Target: Thioredoxin-like fold domain-containing protein, from Enterococcus
Target sequence: MDISVIKGNLVNDFNGIKIGSDSAPKRLIEFINLRCPYCKQWFEESYDTLNTAVAEEKVQRVIKLLDKDKTSLQPGNIMHEYISADPKKTLIQLQQAFEIQATWGNLGLEAVAKYAEETLHFTQQANQNLQIEIRNEAEQANIKFVPTIVLEEHIFDESIDEKTLLAYIAE
Starting binder, a nanobody: QVQLVESGGGLVQVGGSLRLSCVVSGSFSSLANMGWYRQAPGKRREMVADINYKGRTKYAGSVKGRFTISRDNAKKTSYLQMNNVKPEDTGVYYCRLSGSKSYWGQGTQVTVSS

The predicted pose of the binder on its target:
Amino acid sequence: MDISVIKGNLVNDFNGIKIGSDSAPKRLIEFINLRCPYCKQWFEESYDTLNTAVAEEKVQRVIKLLDKDKTSLQPGNIMHEYISADPKKTLIQLQQAFEIQATWGNLGLEAVAKYAEETLHFTQQANQNLQIEIRNEAEQANIKFVPTIVLEEHIFDESIDEKTLLAYIAE
Amino acid sequence: QVQLVESGGGLVQVGGSLRLSCVVSGSFSSLANMGWYRQAPGKRREMVADINYKGRTKYAGSVKGRFTISRDNAKKTSYLQMNNVKPEDTGVYYCRLSGSKSYWGQGTQVTVSS
């Protein structure tokens, strides 16, 4: 990913699902799409590290579910409508959706919605305005790829190693 | 380089009103959020109000309907209008400027007296 074209100063924490304390000194801002295999990789590989950092109040996660026009990612756009913004539920639902991504990620869009409701027992959220605003923010910041993670001045993707991630958190 | 200076704090009677101001100096993105946080004695700092560059607002449930955040982009200033104040509103109020990185003021004390 060519991060030199990303305008990190146009990214903020106004929108998104916040996990962790408002007292945390840093915001870890995550643009992800639930159908993207690399977003699944990021979520699963960073899970323990980020849970520890949140519990230690080093970061607050700001999860931005980014709708994408790419045909292969459009099932993720549907699943985004079913993720609760309640921080007690968000990570559990993301984990469940990513765990079985291969199953629902290849369904037609109506079937994804039925899968979310009938199999995952998720409830459709009234979040269409939020999805539009996140998409507009990504466009303004020239964020074209998912996952894109912004931690203060650092911009990276799922390929970051744990040592580097920990160093950025500790800065 | 970026500095935030709060003003307008002080003593206010229960049910009264107070207006806080935060002036930002230095070079920063006009797309940054402006916000107000507070910290009561013995408690964690909590978000009170946030306003984005388009004027959209968010409020903590405990202040919704009583407090109003606004911003004047030309003056690089945010305002927190505090109406119908309660004893639990007592604390140090910090303004915040946020993009991917956060900048904080030094805080202004608000004390609500009965």
């Amino acid at each position: 990913m060519d991060i030199s074209v990303i305008k990190g100063n146009l990214v903020n924490d106004f929108n998104g699902i916040k996990i962790g304390s408002d007292s945390a000194p840093k915001r870890l801002i995550e643009f992800i799409n639930l159908r993207c295999p690399y977003c699944k990789q990021w979520f699963e590989e960073s899970y323990d590290t980020l849970n520890t950092a949140v519990a230690e109040e080093k970061v607050q996660r700001v999860i931005k579910l980014l709708d994408k026009d790419k045909t292969s990612l459009q099932p993720g756009n549907i699943m985004h409508e079913y993720i609760s913004a309640d921080p007690k539920k968000t990570l559990i639902q993301l984990q469940q959706a990513f765990e079985i991504q291969a199953t629902w990620g290849n369904l037609g869009l109506e079937a994804v919605a039925k899968y979310a409701e009938e199999t995952l027992h998720f409830t459709q959220q009234a979040n269409q305005n939020l999805q539009i605003e996140i998409r507009n923010e990504a466009e303004q910041a020239n964020i074209k790829f998912v996952p894109t993670i912004v931690l203060e001045e650092h911009i990276f993707d799922e390929s970051i190693d744990e040592k580097t991630l920990l160093a950025y958190i500790a800065e | 380089q970026v500095q935030l200076v709060e003003s307008g704090g002080g003593l206010v009677q229960v049910g009264g009103s107070l207006r806080l101001s935060c002036v930002v100096s230095g070079s920063f993105s006009s797309l940054a959020n402006m916000g107000w946080y507070r910290q009561a004695p013995g408690k964690r700092r909590e978000m009170v109000a946030d306003i984005n560059y388009k004027g959209r607002t968010k409020y903590a449930g405990s202040v919704k309907g009583r407090f109003t955040i606004s911003r004047d982009n030309a003056k690089k200033t945010s305002y927190l209008q505090m109406n119908n104040v309660k004893p639990e509103d007592t604390g140090v109020y910090y303004c915040r400027l946020s993009g991917s990185k956060s900048y904080w003021g030094q805080g202004t004390q608000v004390t609500v007296s009965s």
Every structure here is computed, and every verdict on binding comes from a model's prediction of the interface; nothing is measured.

## Round 1: Tyr53 to His, Arg96 to Gly

Problem: Counting residues straight along each chain, the binder's Tyr53 sits in CDR2 and hydrogen-bonds to the target's Gln140. Its Arg96, in CDR3, forms a salt bridge with the target's Asp13, though it also lies near the like-charged Arg27. Both binder residues change at once. What happens to predicted binding?

Solution: The pair comes out far behind in the prediction, so the starting design remains the incumbent. The model no longer places the binder reliably, and new contacts can't be read. Glycine has no charge to offer Asp13, which may matter, but the two swaps aren't separated.

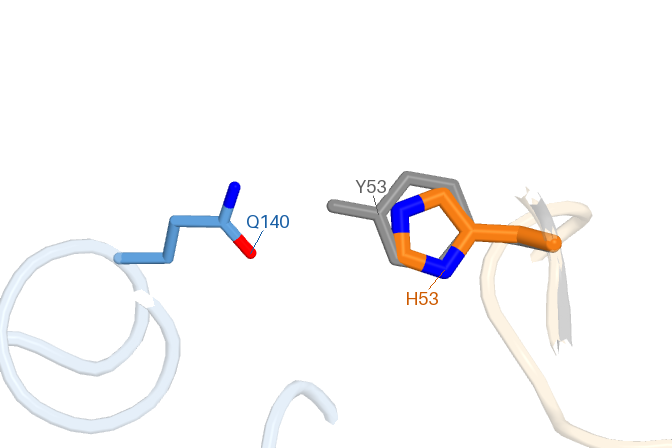
Close-up of Tyr53 to His laid onto the earlier design's pose, with the old side chain in gray, the new one in orange and the target's Gln140 in blue. The close-ups each come from a single predicted structure, whose polar contacts are dashed; the text counts only contacts that most of the models share.

## Round 2: Ser100 to Lys

Problem: Ser100 of CDR3 pairs backbone to backbone with the target's Val11. It also rests against Glu152, and its side chain hydrogen-bonds to that residue's backbone. Does a long, positively charged side chain do better beside an acidic residue?

Solution: Lysine is predicted to weaken binding, and the incumbent stays. Lys100 keeps the backbone pairing with Val11 and the contact with Glu152, and adds one with Gly8, but the side chain's hydrogen bond is gone. Lysine is much larger than serine, so crowding is a plausible cause.

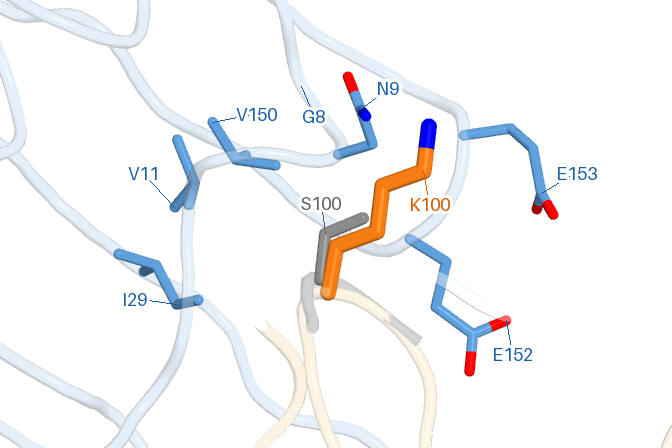
Close-up of Ser100 to Lys, with target residues including Gly8, Val11 and Glu152.

## Round 3: Asn33 to Tyr

Problem: Asn33, in CDR1, nestles against the target's Asn12 and Phe14. Tyrosine brings an aromatic ring to a spot that already has one in Phe14. Is that an improvement?

Solution: This swap falls far behind in the prediction, leaving the incumbent in place. No trustworthy placement of the binder emerges, so Tyr33's contacts are unknown. The likeliest reading is that the ring is too big for the space asparagine fills.

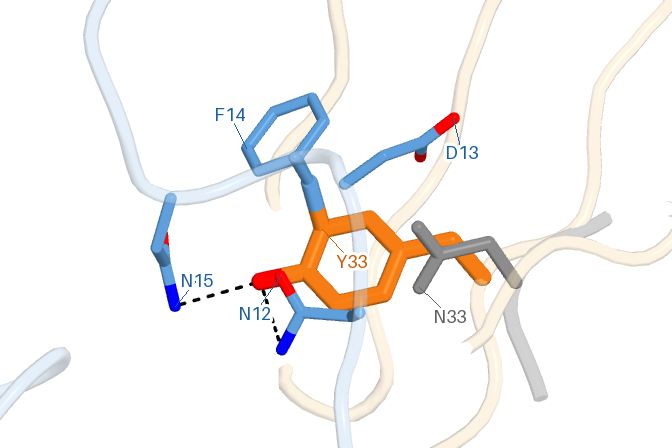
Close-up of Asn33 to Tyr, with the target's Asn12, Asp13, Phe14 and Asn15.

## Round 4: Asn33 to Ala, Ile51 to Phe

Problem: Asn33 is swapped again, this time for something smaller, giving up its polar group beside Asn12 and Phe14. In CDR2, Ile51, which only grazes Phe14, becomes a larger aromatic residue. Can the interface take both?

Solution: Predicted binding weakens greatly, and the incumbent holds. Once more the modelled pose is too uncertain to interpret. Alanine can't replace asparagine's polar contacts, which may contribute, but the added bulk at position 51 could equally be to blame.

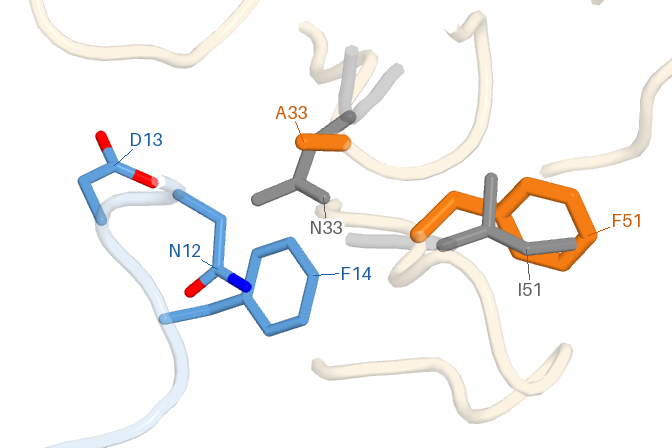
Close-up of Asn33 to Ala and Ile51 to Phe, with the target's Asn12, Asp13 and Phe14.

## Round 5: Ser98 to Gly

Problem: Ser98, in CDR3, makes a hydrogen bond to the target's Asp13. Glycine has no side chain with which to make it. What is that bond worth?

Solution: The glycine version comes out ahead in the prediction and becomes the incumbent. Gly98 only skims Asp13. Nearby, Ser100 gains a backbone pairing with Glu152 but loses its side-chain bond to that residue's backbone, and Asn33 loses its contact with Asn12. This tally doesn't explain the gain; perhaps the smaller residue lets the loop sit more easily.

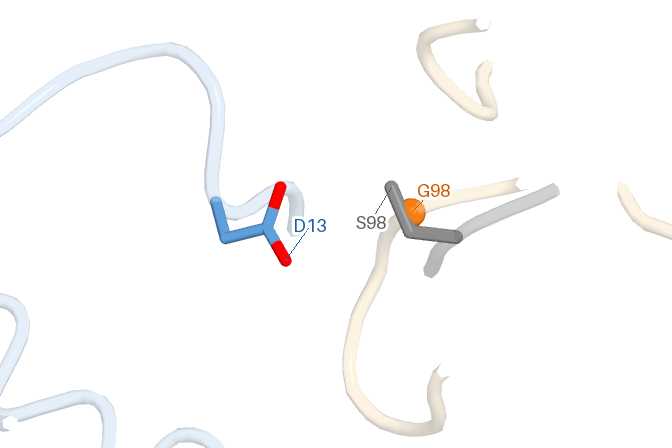
Close-up of Ser98 to Gly, with the target's Asp13.

## Round 6: Asn52 to Leu, Lys58 to Ile

Problem: Two CDR2 residues lie against the target's Phe14: Asn52, and Lys58, whose side chain also hydrogen-bonds to Phe14's backbone. Both become greasy. Does an aromatic neighbor reward that?

Solution: It doesn't here: the pair is predicted to weaken binding, and the incumbent remains. Both new residues still touch Phe14, and Leu52 reaches Asn12 too. In CDR3, Gly99's backbone bonds to Asp13 and Lys101 meets Glu152. Isoleucine can't make Lys58's hydrogen bond, a likely part of the cost, though the swaps came together.

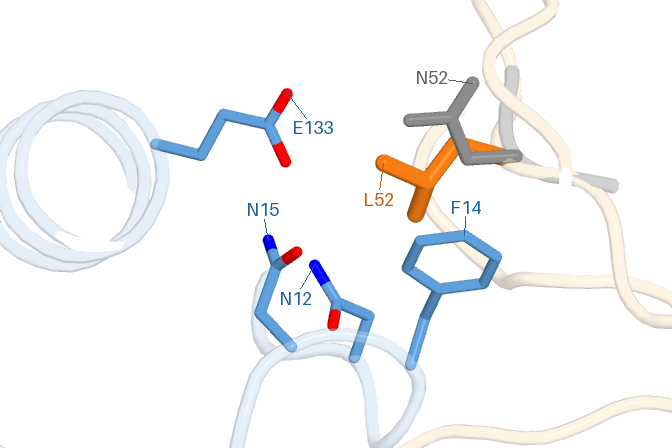
Close-up of Asn52 to Leu, with the target's Asn12, Phe14, Asn15 and Glu133.

## Round 7: Ser29 to Arg, Asn52 to Gln

Problem: Ser29, in CDR1, uses its side chain to hydrogen-bond to the backbone of the target's Asn9. Asn52 lies on Phe14, and glutamine is simply a longer version of it. How do two longer side chains fare?

Solution: They land far behind in the prediction, and the incumbent is kept. Arg29 merely brushes Asn9 and Leu10, while Gln52 still covers Phe14. The whole binder shifts: Leu31 leaves Leu10, and Arg45's backbone bond to Ser23 disappears, while Tyr37 picks up bonds to Arg27 and to Asp22's backbone. Arginine may be too large for serine's place, but neither swap is tested alone.

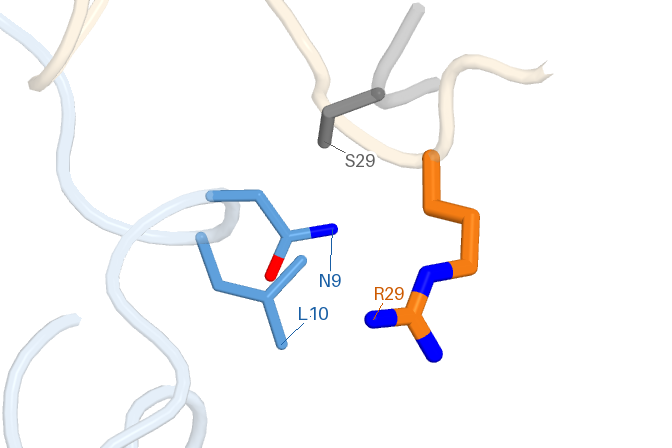
Close-up of Ser29 to Arg, with the target's Asn9 and Leu10.

## Round 8: Lys54 to Asp, Lys101 to Arg

Problem: Lys54, in CDR2, has no steady contact with the target. Lys101, in CDR3, lightly touches Glu152. One swap reverses a charge; the other keeps it. Is there anything to gain?

Solution: There is: this pair is predicted to strengthen binding and takes over as the incumbent. Asp54 still touches nothing steadily, whereas Arg101 lies against Glu152 and forms salt bridges with Glu152 and Glu153. In CDR1, Leu31's backbone bonds to Asn12, and Asn33 contacts Asn12 and bonds to Asp13's backbone. Opposite charges make Arg101 the natural suspect, but the credit isn't isolated.

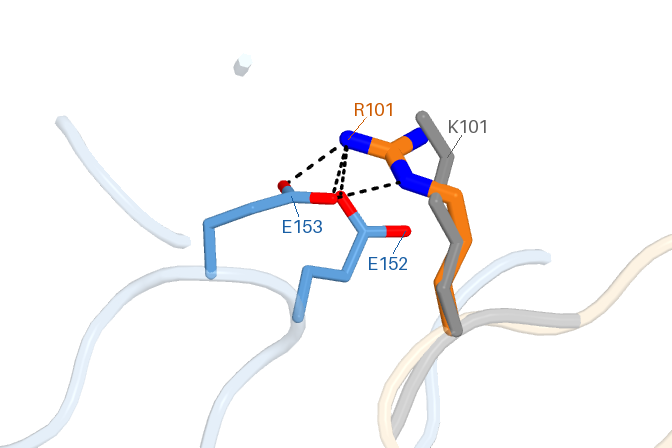
Close-up of Lys101 to Arg, with the target's Glu152 and Glu153.

## Round 9: Arg96 to Asp, Arg101 to Leu

Problem: Both arginines face acids on the target: Arg96 pairs with Asp13, and Arg101 with Glu152 and Glu153. One becomes acidic, the other greasy. How much do those charges count?

Solution: The double swap comes out far behind, so the incumbent stands. The model gives no dependable pose. Asp96 would put a negative charge near Asp13's own, a reasonable suspect, although the change at 101 is mixed in.

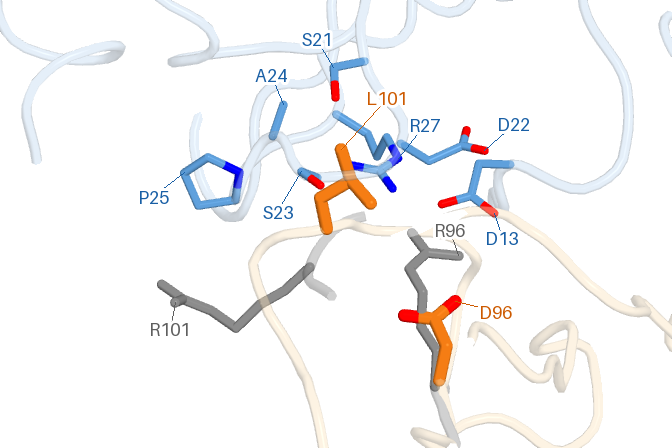
Close-up of Arg101 to Leu and Arg96 to Asp laid onto the earlier design's pose, with target residues including Asp13 and Arg27.

## Round 10: Asp50 to Tyr, Arg96 to Phe

Problem: Asp50, in CDR2, touches Phe14 but sits uncomfortably near the like-charged Asp13. Arg96 forms its salt bridge with that same Asp13. Would two aromatic residues suit the area better?

Solution: Binding is predicted to weaken sharply, and the incumbent is unchanged. With no reliable pose, the new contacts can't be described. Phenylalanine carries no charge to answer Asp13, which may outweigh any relief from removing Asp50, but the pair can't be untangled.

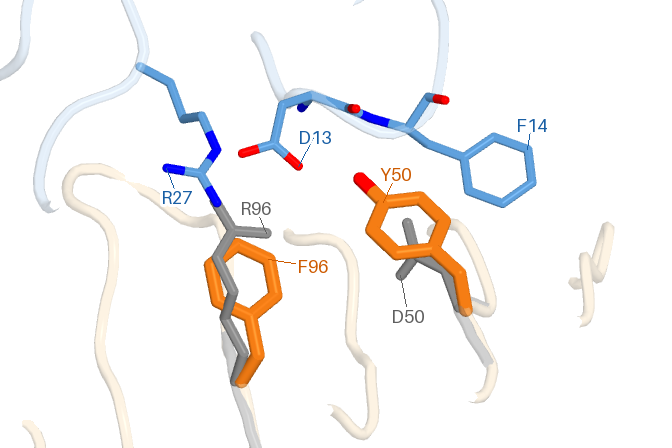
Close-up of Asp50 to Tyr and Arg96 to Phe laid onto the earlier design's pose, with the target's Asp13, Phe14 and Arg27.

## Round 11: Arg96 to Leu, Arg101 to Met

Problem: The two CDR3 arginines, with their salt bridges to Asp13 and to Glu152 and Glu153, both give way to uncharged, greasy side chains. Can bulk stand in for charge?

Solution: Not in this combination, which trails the incumbent by a wide margin and isn't adopted. The predicted placement is again unreliable. Loss of positive charge opposite the target's acids fits the result, without showing which arginine matters more.

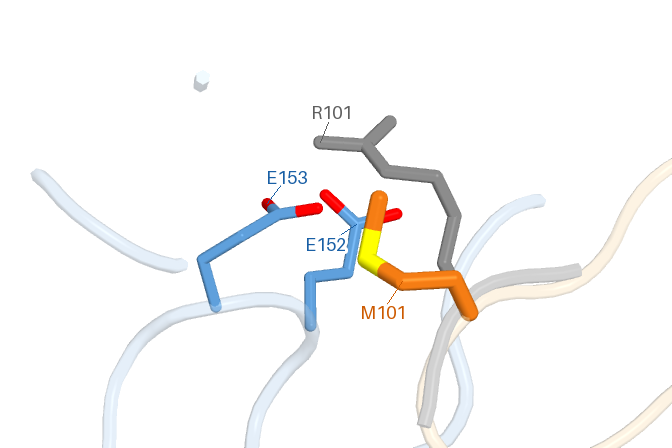
Close-up of Arg101 to Met laid onto the earlier design's pose, with the target's Glu152 and Glu153.

## Round 12: Arg101 to Ile

Problem: Now Arg101 changes alone, giving up its salt bridges with Glu152 and Glu153. What does that cost?

Solution: Next to nothing: the prediction is level with the incumbent, which is retained. Ile101 still rests on Glu152. Arg96 now touches Arg27, Ser100 pairs with Val11's backbone while leaving Glu152's side, and Ser102's backbone bonds to Glu152. These new contacts may offset the lost charge pairing. The result also hints that Arg96 is the costlier loss in the earlier double swaps.

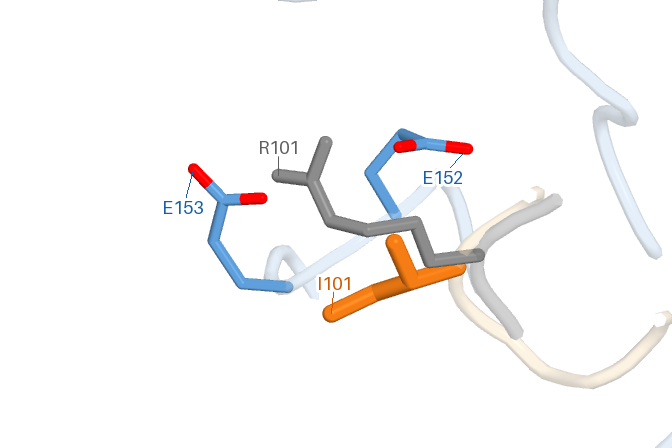
Close-up of Arg101 to Ile, with the target's Glu152 and Glu153.

## Round 13: Ile51 to Leu, Gly99 to Ala

Problem: Ile51 barely reaches Phe14, and leucine is its near twin. Gly99, in CDR3, lies lightly along Val11, Asn12, Asp13 and Ile29. Alanine adds just one methyl group. Are such small changes harmless?

Solution: Together they come out far behind, and the incumbent keeps its place. The pose can't be trusted, so contacts don't settle the cause. Even a methyl might crowd Gly99's close surroundings, but that is a guess while Ile51 changes too.

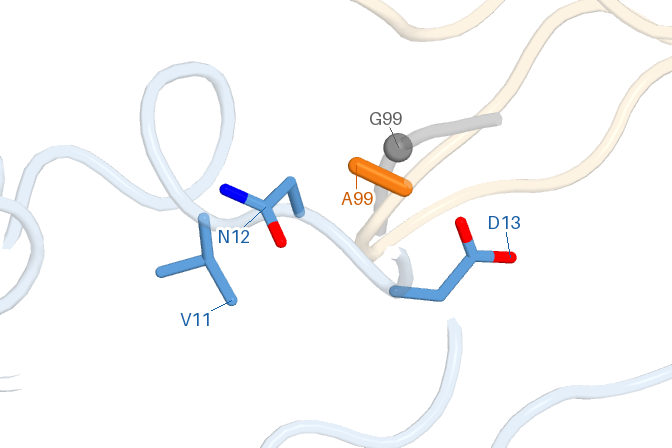
Close-up of Gly99 to Ala, with the target's Val11, Asn12 and Asp13.

## Round 14: Tyr53 to Phe, Arg101 to Ile

Problem: In the incumbent, Tyr53 only lightly touches Asn12 and Gln140. Phenylalanine keeps the ring but drops the hydroxyl. Arg101 again trades its salt bridges for a greasy side chain. Does the pair change anything?

Solution: Predicted binding is essentially unchanged, and the incumbent carries on. Phe53 grazes Asn12 but not Gln140; Ile101 touches both Glu152 and Glu153. The CDR3 rearrangement matches that seen with Ile101 alone. The hydroxyl seems to matter little here, consistent with Tyr53's light contacts.

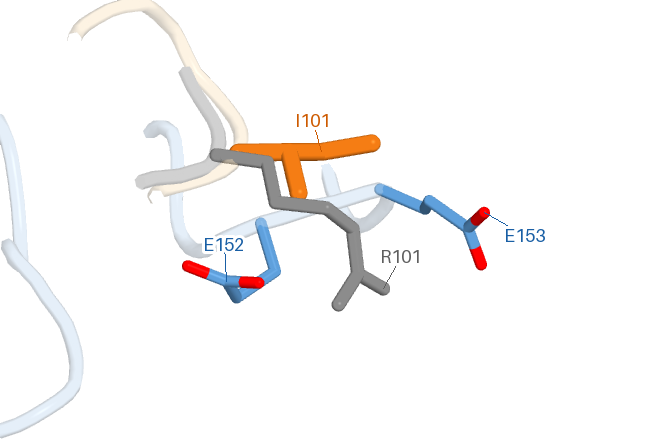
Close-up of Arg101 to Ile, with the target's Glu152 and Glu153.

## Round 15: Asn33 to Tyr, Thr57 to Ser

Problem: Asn33 now touches Asn12, Asp13 and Phe14, with hydrogen bonds to Asp13 and to its backbone. Tyrosine returns here, while Thr57, a CDR2 residue grazing Phe14, becomes the slightly smaller serine. Does the improved background rescue tyrosine?

Solution: No, the pair is predicted to weaken binding greatly, and the incumbent survives. This time there is a readable pose. Tyr33 keeps its neighbors and one bond to Asp13, but loses the bond to Asp13's backbone. Leu31 and Asn52 lose their bonds to Asn12, despite new ones from Lys58 to Asn15 and from Ser100 to Gly8 and Val11. Tyrosine's size again looks the likely problem, with Ser57's share unknown.

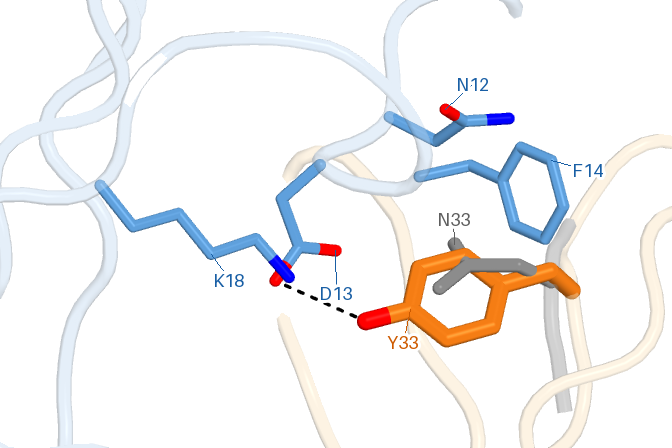
Close-up of Asn33 to Tyr, with the target's Asn12, Asp13, Phe14 and Lys18.

## Round 16: Phe28 to Ile, Tyr53 to His

Problem: Phe28, in CDR1, has no steady contact with the target. Tyr53 touches Asn12 and Gln140 only lightly. What do isoleucine and histidine do in their places?

Solution: The prediction barely moves, so the incumbent remains. Ile28 contacts nothing steadily, and His53 grazes Asn12 but no longer Gln140. Little contact is at stake at either position, which fits the flat result.

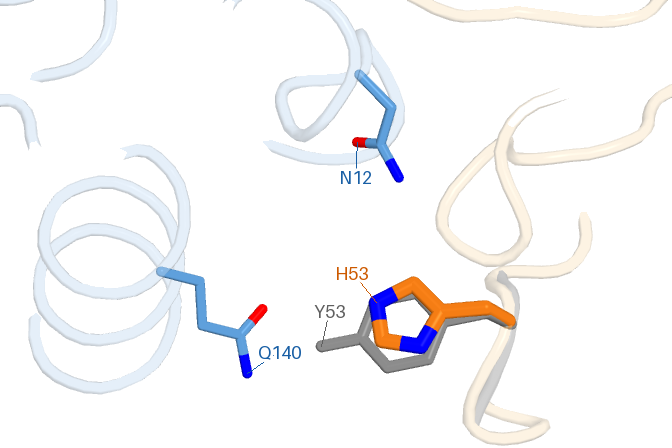
Close-up of Tyr53 to His, with the target's Asn12 and Gln140.

## Round 17: Leu31 to His, Ala32 to Ser

Problem: Leu31, in CDR1, lies on the target's Leu10, and its backbone bonds to Asn12. Its neighbor Ala32 just touches Asn12. Both become more polar. Is that wise beside a leucine?

Solution: The pair comes out ahead in the prediction and becomes the incumbent. His31 keeps both old contacts and adds a hydrogen bond to Gln140; Ser32 still only touches Asn12. Ser100 regains its backbone pairing with Val11, while Asn33's bond to Asp13's backbone and Arg45's backbone bond to Ser23 are lost. Histidine's polar ring can bond where leucine can't, a likely but unisolated source of the gain.

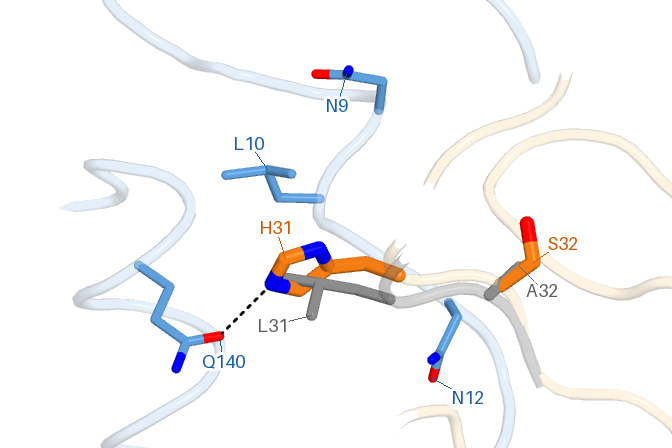
Close-up of Leu31 to His and Ala32 to Ser, with the target's Asn9, Leu10, Asn12 and Gln140.

## The overall best

The design from round 17 is the best overall, and is predicted to bind far more strongly than the start.

Final binder: QVQLVESGGGLVQVGGSLRLSCVVSGSFSSHSNMGWYRQAPGKRREMVADINYDGRTKYAGSVKGRFTISRDNAKKTSYLQMNNVKPEDTGVYYCRLGGSRSYWGQGTQVTVSS

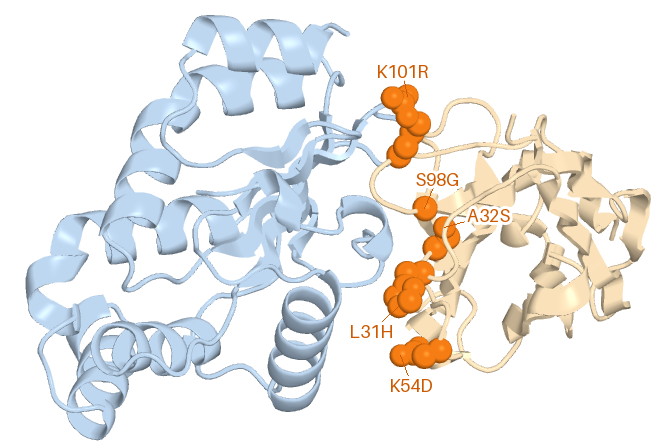
The whole final complex, with the target in pale blue, the binder in pale orange and the side chains that differ from the start as orange spheres.

## What this target wants from a binder

The predictions favor a positive charge at binder position 96, facing the target's Asp13. Glycine, aspartate, phenylalanine and leucine all fare badly there, though always alongside another swap. Position 101 is more forgiving: arginine can pair with Glu152 and Glu153, yet isoleucine does about as well.

Around Asn12, Asp13 and Phe14, the predictions favor a compact polar residue at 33. Tyrosine fails there alone, and alanine fails in a pair. Keeping Asn52 and Lys58 against Phe14 also looks sensible, but their replacements are tested only in combinations.

CDR3 seems to want small residues: glycine at 98 helps on its own, lysine at 100 hurts on its own, and Gly99 is best left alone until alanine is tested separately. In CDR1, serine at 29 is the cautious choice, and histidine at 31 is promising because it can touch Leu10 and bond to Gln140. Position 53 tolerates phenylalanine or histidine in the improved background.

What to avoid, then, is bulk at 33 or 100 and the loss of positive charge at 96. A lost hydrogen bond is not always a loss overall, as Ser98 shows.